Designing a minibinder against TusB

The target is the sulfurtransferase complex subunit TusB from Nitrospirota.

Target sequence: MKRILHILKRKDDAGAVEVIRAQAESNEVTVLLIQEAVDLELQGMKAKVVALAEDAKNQKAFHPQIGYKEMLDYILDSETVVTW

Starting binder: SKKMSKKEIAKKLLDAVKEYKDAVKNGDDDKESALSDLKSAFKEFKNHSNYAIADILYRFFESIIEDGDSKSAEELISDLDDLERMMEYILENQ

Computed backbone of the complex, before any changes:
């Protein structure tokens, strides 16, 4: 079991979502949504999903929002960081 | 020669972060020159280092600069410490 951070930039990257979902079944996965992906609603996933507040500027955010400092903490605490 | 490696670019950026942090701590006139050097090193890191998290670190740096006039020196030093730790992480793990 590894602590894995996935950073997702695009809302239409279904391949990335399927990889993340599969890894979340056997690893401790966090998903950071940035840029266009902040509006993405990820349901049915065994992962902690957060969005970068700087990019999530409306009241329809589906996931908790974090600042840059907390994002850096996730990066530093992860054994693997994957960017899509 | 010519093109710096991704690690050389990252090391140059780390050194620039340390120099600017020191200038802020000392409260001296070298601050503006050190910041200019840091901006230049960060643009090179963002554009040419090919590290996966370069863009997101650059965005963090931009947010630090945008807020710089409204921050205390202690807050700025804390942000620069965070950048320094992240650059050390990159150099050690990438």
């Amino acid at each position: 079991m590894k602590r894995i951070l996935h950073i997702l930039k695009r809302k239409d990257d279904a391949g990335a979502v399927e990889v993340i979902r599969a890894q979340a079944e056997s690893n401790e996965v966090t998903v950071l949504l940035i840029q266009e992906a902040v509006d993405l609603e990820l349901q049915g996933m065994k992962a902690k999903v957060v969005a970068l507040a700087e990019d999530a500027k409306n009241q329809k955010a589906f996931h908790p929002q974090i600042g840059y400092k907390e994002m850096l903490d996730y990066i530093l605490d992860s054994e693997t960081v994957v960017t899509w | 020669s010519k093109k710096m490696s991704k690690k050389e670019i990252a090391k140059k950026l780390l050194d620039a972060v340390k120099e600017y942090k020191d200038a802020v701590k000392n409260g001296d006139d070298d601050k503006e020159s050190a910041l200019s050097d840091l901006k230049s090193a960060f643009k090179e890191f963002k554009n040419h280092s090919n590290y996966a998290i370069a863009d997101i670190l650059y965005r963090f740096f931009e947010s630090i600069i945008e807020d710089g006039d409204s921050k205390s020196a202690e807050e700025l030093i804390s942000d620069l410490d965070d950048l320094e730790r992240m650059m050390e992480y990159i150099l050690e793990n990438q």

All structures and binding effects described here are predicted by computation rather than measured in a laboratory.

The first mutant, p.Leu57His, changes a helix 3 leucine that grazes target Leu72. Predicted affinity falls sharply, so the starting binder remains the parent, the design on which mutations are made and against which they are judged. No reliable complex emerges, perhaps because a polar ring disturbs hydrophobic packing around the helix.

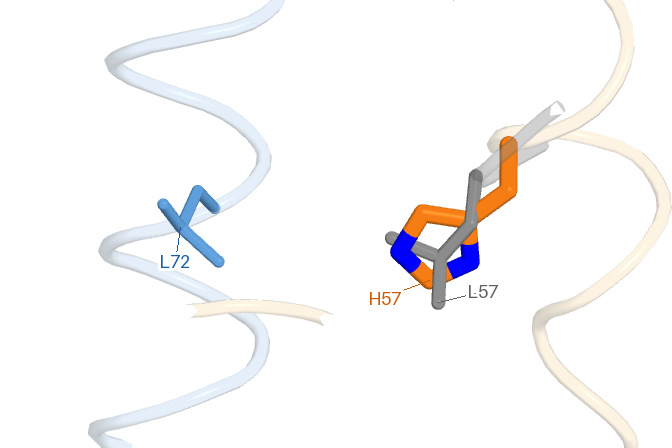
The p.Leu57His site near target Leu72, with the old side chain gray, the new one orange and the target residue blue. In every panel, a dashed line is a polar contact in that particular model; only those that persist from model to model count as bonds in the text.

In p.Arg59Asp/p.Asp82Glu, the original Arg59 on helix 3 forms a salt bridge with target Asp55 and both hydrogen-bonds to and rests against target Tyr68. Asp82 on helix 4 pairs with target Lys69. The modelled interaction gets much weaker, with no dependable placement of the binder. Repulsion from target Asp55 is plausible, though neither mutation is isolated.

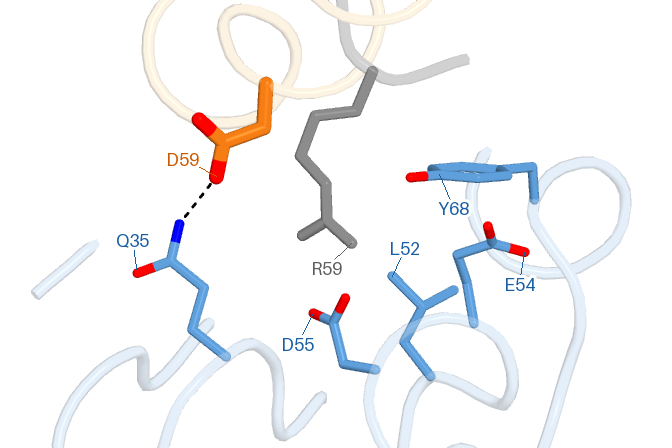
The p.Arg59Asp site with target Glu54, Asp55 and Tyr68.

Ala52 on helix 3 brushes target Thr83, and p.Ala52Asp is predicted to weaken binding. The aspartate lies against Thr83 and makes a backbone hydrogen bond with target Lys9. Contacts also form elsewhere, but binder Ser63 and Met86 lose their packing on target Tyr68 and Leu76, which may offset the gains.

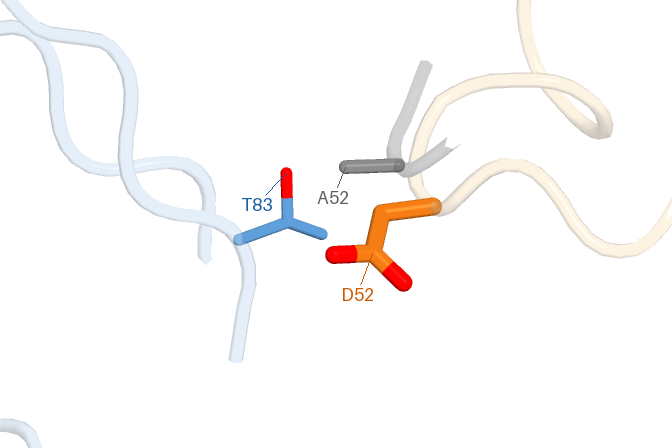
The p.Ala52Asp site beside target Thr83.

The helix 3 mutant p.Ile53His/p.Asp55Trp replaces an isoleucine skimming target Ile7, Ile75, Val81 and Thr83, and an aspartate just reaching target Lys9. Predicted affinity falls. The histidine meets target Val81 and the tryptophan covers target Ile7, Ile34 and Thr83, while binder Phe60 leaves target Leu72. Histidine may be too polar here, or tryptophan too bulky.

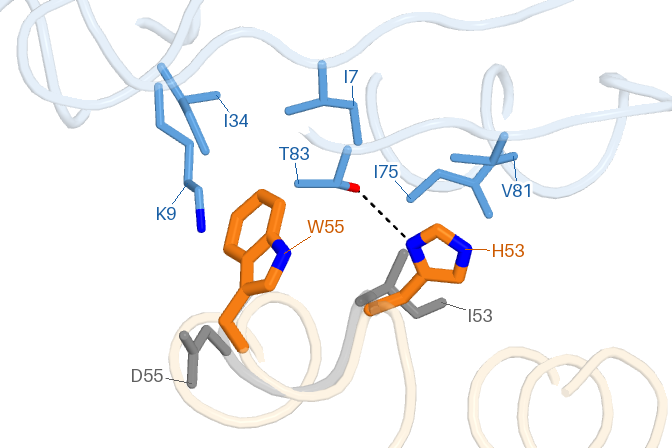
The p.Ile53His/p.Asp55Trp sites with target Ile7, Ile34, Val81 and Thr83.

Next comes p.Ala52Asp/p.Ile56Leu/p.Phe60Trp/p.Met86Phe. On helix 3, Ala52 brushes target Thr83, Ile56 contacts target Ile34 and Met71, and Phe60 contacts target Tyr68 and Leu72. Met86 on helix 4 lies against target Leu72, Ile75 and Leu76. The combination is predicted to be beneficial and becomes the parent.

Asp52 stays near target Thr83, Leu56 keeps target Met71, Trp60 adds target Lys69, and Phe86 covers target Met71, Leu72 and Ile75. Larger aromatic surfaces probably suit this mostly hydrophobic helix face. No single mutation can take the credit, and p.Ala52Asp alone is predicted to be deleterious.

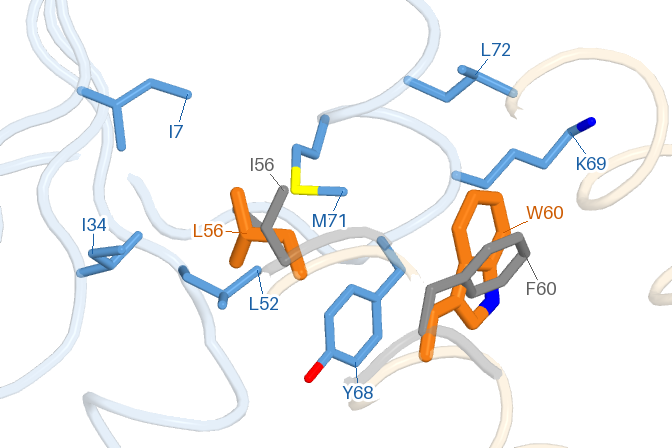
The p.Ile56Leu/p.Phe60Trp sites with target Ile34, Tyr68, Lys69, Met71 and Leu72.

With p.Leu56Val/p.Asp82Ser, the residues replaced pack against target Met71 and pair with target Lys69, respectively. Predicted affinity is about unchanged, and the parent stays. The binder shifts, Val56 reaches target Ile7, Ile34 and Met71, and Ser82 cannot form the salt bridge. Added packing may balance the lost charge pair.

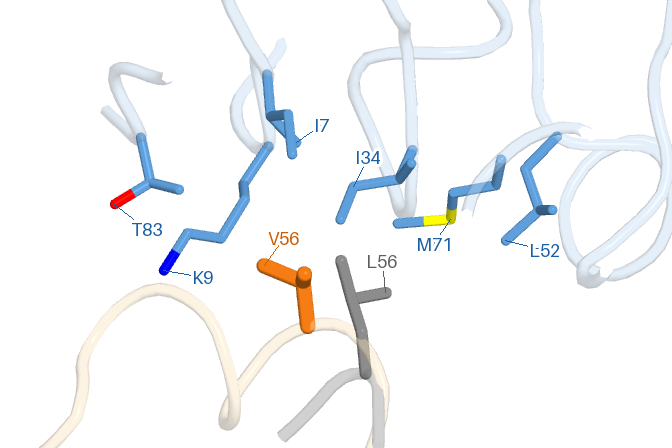
The p.Leu56Val site with target Ile7, Ile34 and Met71.

The mutation p.Asp29Gly alters a loop residue with no lasting target contact. It is predicted to be neutral and is not kept. Glycine makes no steady contact either, which probably explains the tolerance.

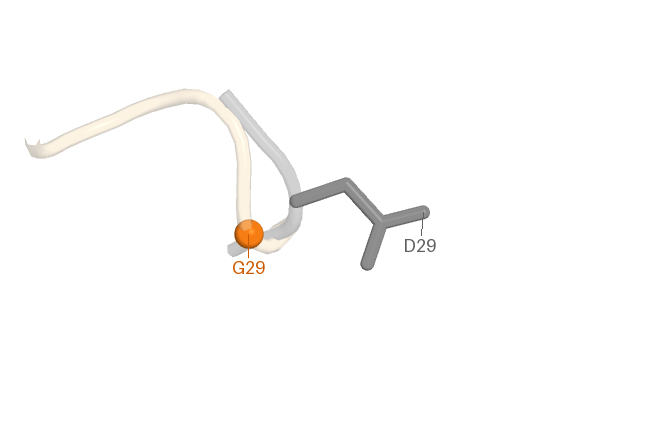
The p.Asp29Gly site, with the old binder overlaid on the new pose.

In p.Trp60Val/p.Arg85Gly, the tryptophan initially spans target Tyr68, Lys69 and Leu72, and the helix 4 arginine leans on Leu72. Predicted affinity falls steeply. Val60 retains only target Tyr68, Gly85 scarcely reaches target Leu76, and binder Phe86 loses target Met71. The smaller residues probably leave gaps, and glycine may also loosen the helix.

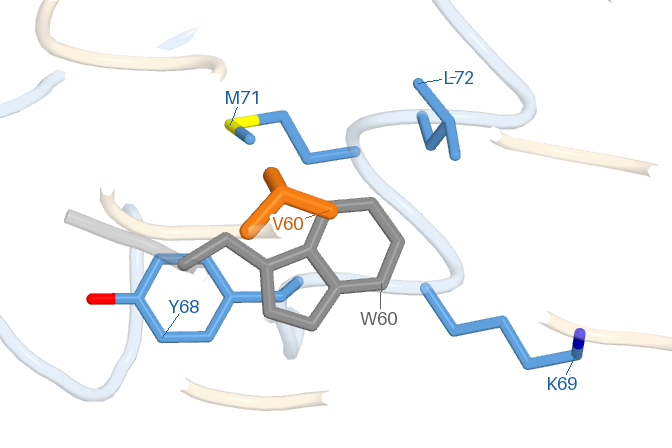
The p.Trp60Val site with target Tyr68, Lys69 and Leu72.

Tyr89 on helix 4 rests on target Ile75 and Leu76, and p.Tyr89Arg is predicted to be deleterious. Arginine keeps Leu76 and hydrogen-bonds to its backbone but gives up Ile75, while binder Trp60 and Phe86 lose some packing. A ring seems to suit this hydrophobic patch better than a flexible, charged chain.

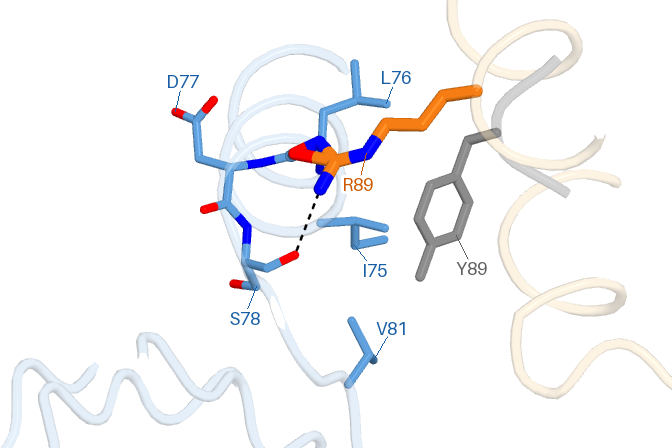
The p.Tyr89Arg site with target Ile75 and Leu76.

The mutant p.Arg85Lys/p.Tyr89Ile changes that same tyrosine and the arginine lying on target Leu72. The modelled interaction gets weaker. Lys85 only grazes Leu72, Ile89 keeps only target Ile75, and binder Trp60 trades target Lys69 and Leu72 for Met71. New hydrogen bonds from binder Asp52 apparently cannot replace the lost packing.

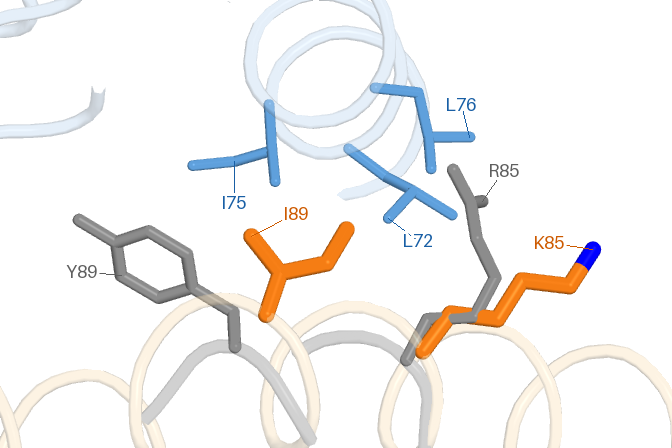
The p.Arg85Lys/p.Tyr89Ile sites with target Leu72, Ile75 and Leu76, the old binder overlaid on the new pose.

In p.Lys2Gln/p.Lys3Arg/p.Ser63Tyr/p.Ala73Arg, Ser63 on helix 3 lightly touches target Tyr68, while the others, on helices 1 and 4, have no steady contact. The set is predicted to weaken binding. Tyr63 settles against target Tyr68, but binder Phe86 loses target Met71. The added ring may disturb the fit, although the other mutations could contribute.

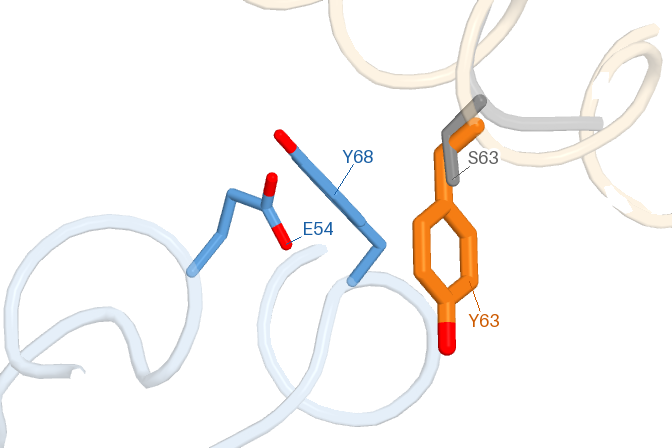
The p.Ser63Tyr site with target Glu54 and Tyr68.

The pair p.Ile53Ser/p.Leu56Phe replaces helix 3 residues resting on target Thr83 and Met71, respectively. It is predicted to be strongly deleterious, and no reliable bound structure results. Serine may remove needed hydrophobic bulk, while phenylalanine may crowd a site that accommodates aliphatic side chains.

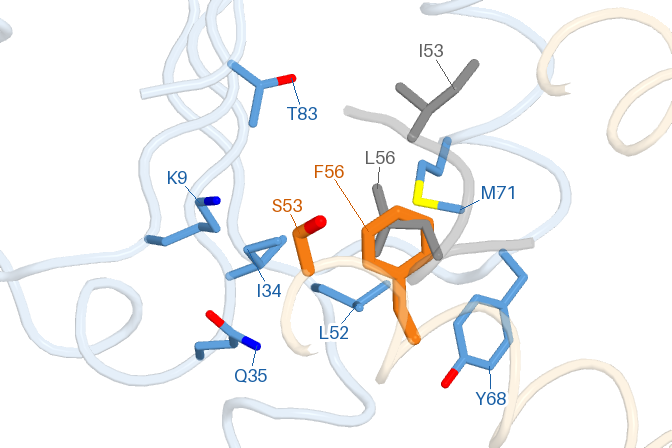
The p.Ile53Ser/p.Leu56Phe sites with target Ile34, Met71 and Thr83.

Ala10 on helix 1 has no steady target contact. With p.Ala10Gly, predicted affinity rises, and this mutant becomes the parent. Glycine also stays off the target, so the contacts do not explain the gain.

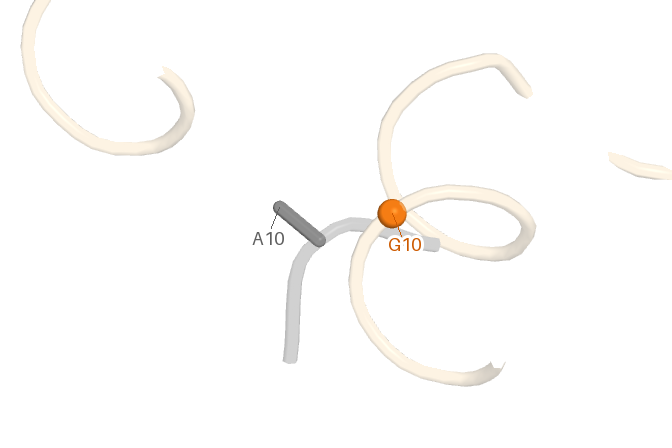
A close-up of p.Ala10Gly.

In p.Ile53Leu/p.Asp79Glu, the isoleucine lies against target Thr83, while Asp79 on helix 4 has no stable target partner in this parent. The modelled interaction gets stronger, and both mutations are carried forward. Leu53 only skims target Ile7 and Thr83, Glu79 finds no partner, and binder Asp52 loses a salt bridge that the parent makes with target Lys9. These contacts offer no clear explanation.

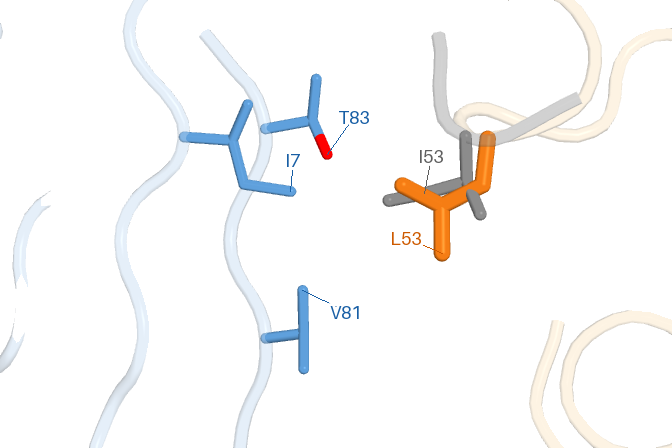
The p.Ile53Leu site with target Ile7, Val81 and Thr83.

The mutant p.Trp60Phe/p.Glu62Asp/p.Asp82Ala/p.Leu91Met alters the tryptophan spanning target Tyr68, Lys69 and Leu72, the aspartate paired with Lys69, and two helical residues outside the interface. Predicted affinity falls. Phe60 holds only target Tyr68, and Ala82 has no charge to pair. Either loss may outweigh a new hydrogen bond from binder Ser78 to target Lys69.

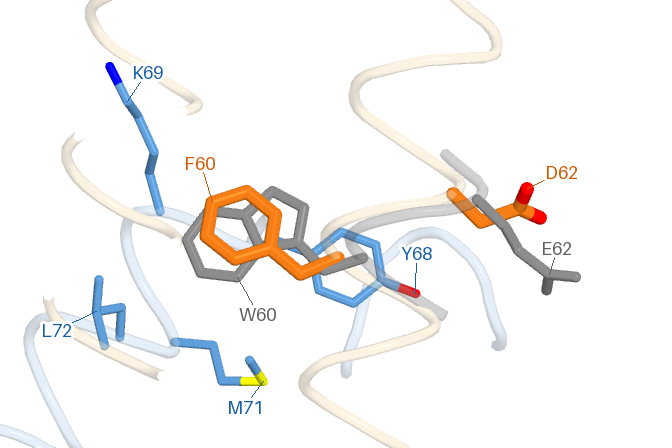
The p.Trp60Phe/p.Glu62Asp sites with target Tyr68, Lys69 and Leu72.

With p.Leu53Phe/p.Trp60Leu, the same tryptophan changes along with the leucine skimming target Ile7 and Thr83. The pair is predicted to weaken binding greatly. Phe53 packs against target Ile7, Val81 and Thr83, but Leu60 reaches only target Tyr68. Each replacement of Trp60 sheds its contacts with target Lys69 and Leu72, suggesting that the broad ring matters, although it is never changed alone.

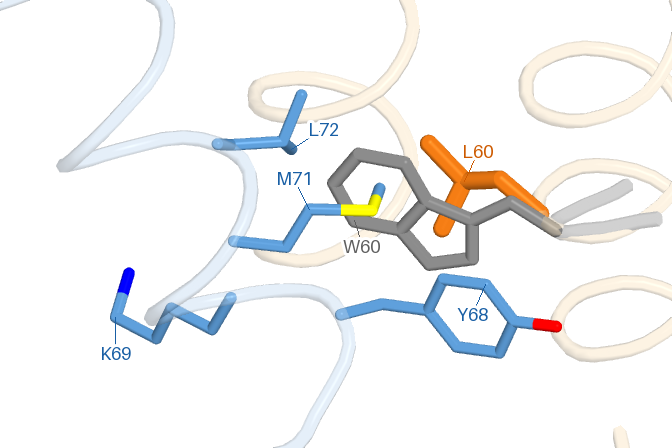
The p.Trp60Leu site with target Tyr68, Lys69 and Leu72.

On helix 4, p.Arg85Val/p.Phe86Tyr replaces an arginine on target Leu72 and Leu76 and a phenylalanine on target Met71, Leu72 and Ile75. The change is predicted to be neutral, and the parent stays. Tyr86 preserves the ring contacts and Val85 keeps target Leu72, though binder Asp82 loses its salt bridge. Either aromatic ring seems to fit.

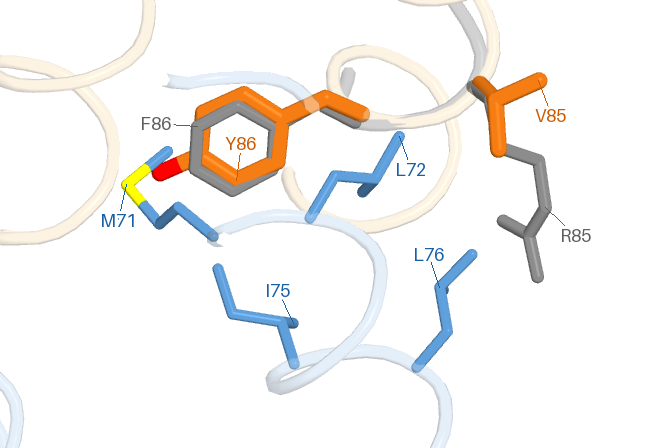
The p.Arg85Val/p.Phe86Tyr sites with target Met71, Leu72, Ile75 and Leu76.

The mutant p.Arg59Asp/p.Phe86Glu changes that phenylalanine and the arginine paired with target Asp55. The modelled interaction gets far weaker, and the binder cannot be placed reliably. One new carboxylate would probably face a like charge, and the other a hydrophobic surface.

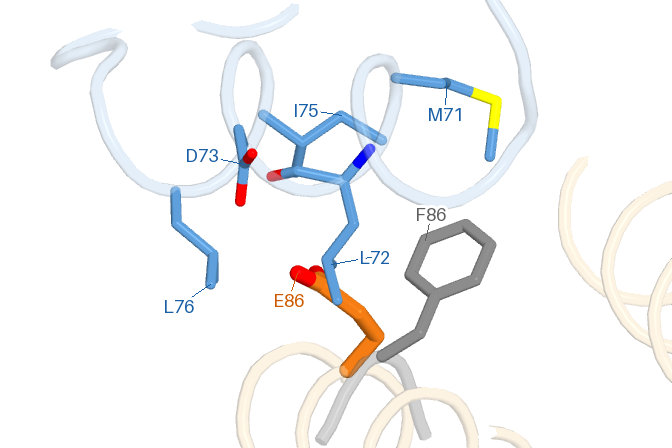
The p.Phe86Glu site, overlaid on the parent's pose, with target Met71, Leu72 and Ile75.

In p.Ser5Lys/p.Ser49Asn, the serines lie on helix 1 and in a loop, neither in steady contact with the target. The pair is predicted to strengthen binding and is kept. Neither new residue engages the target, but binder Asp52 packs against target Lys9 and regains their salt bridge, suggesting an indirect effect.

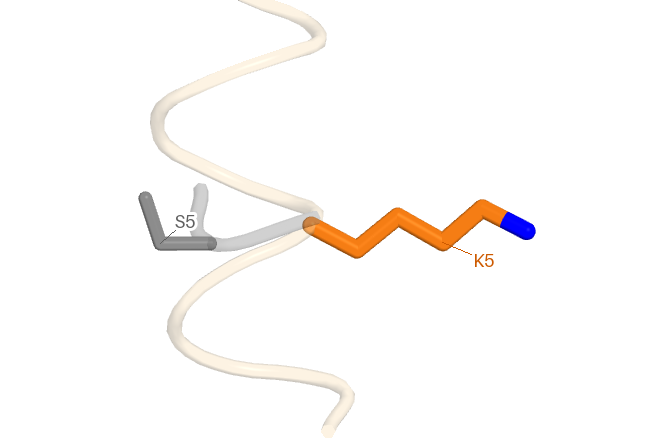
A close-up of p.Ser5Lys.

This mutant is the best design overall, with a confidently modelled interface and predicted affinity far above that of the starting binder. It carries p.Ser5Lys/p.Ala10Gly/p.Ser49Asn/p.Ala52Asp/p.Ile53Leu/p.Ile56Leu/p.Phe60Trp/p.Asp79Glu/p.Met86Phe.

Final binder: SKKMKKKEIGKKLLDAVKEYKDAVKNGDDDKESALSDLKSAFKEFKNHNNYDLADLLYRWFESIIEDGDSKSAEELISELDDLERFMEYILENQ

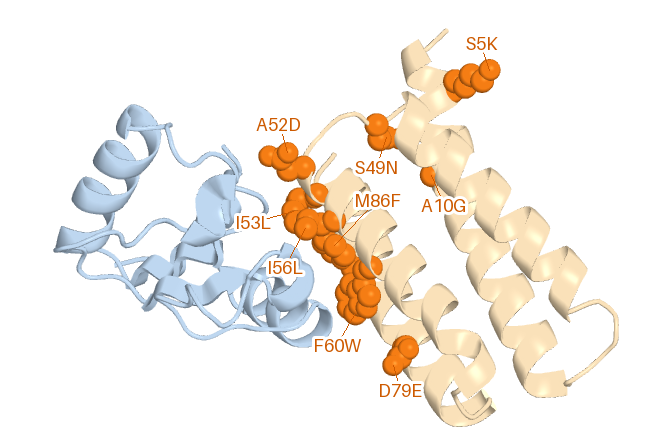
The final complex, with the target pale blue, the binder pale orange and side chains that differ from the start as orange spheres.

The predictions favor a binder whose helices 3 and 4 cover the target's hydrophobic face from Tyr68 to Leu76. That means tryptophan at binder position 60, phenylalanine or tyrosine at 86 and tyrosine at 89, supported by aliphatic residues at 53 and 56 and a side chain at 85 that reaches target Leu72. Around this patch, they favor binder Arg59 opposite target Asp55 and, in the final setting, binder Asp52 opposite target Lys9. The salt bridge from binder Asp82 to target Lys69 appears more expendable.

Although much of the evidence comes from combined mutations, the predictions argue against acidic residues at binder positions 59 and 86, polar residues at 53, histidine at 57, a bulky ring at 56, smaller side chains at 60 and loss of the ring at 89.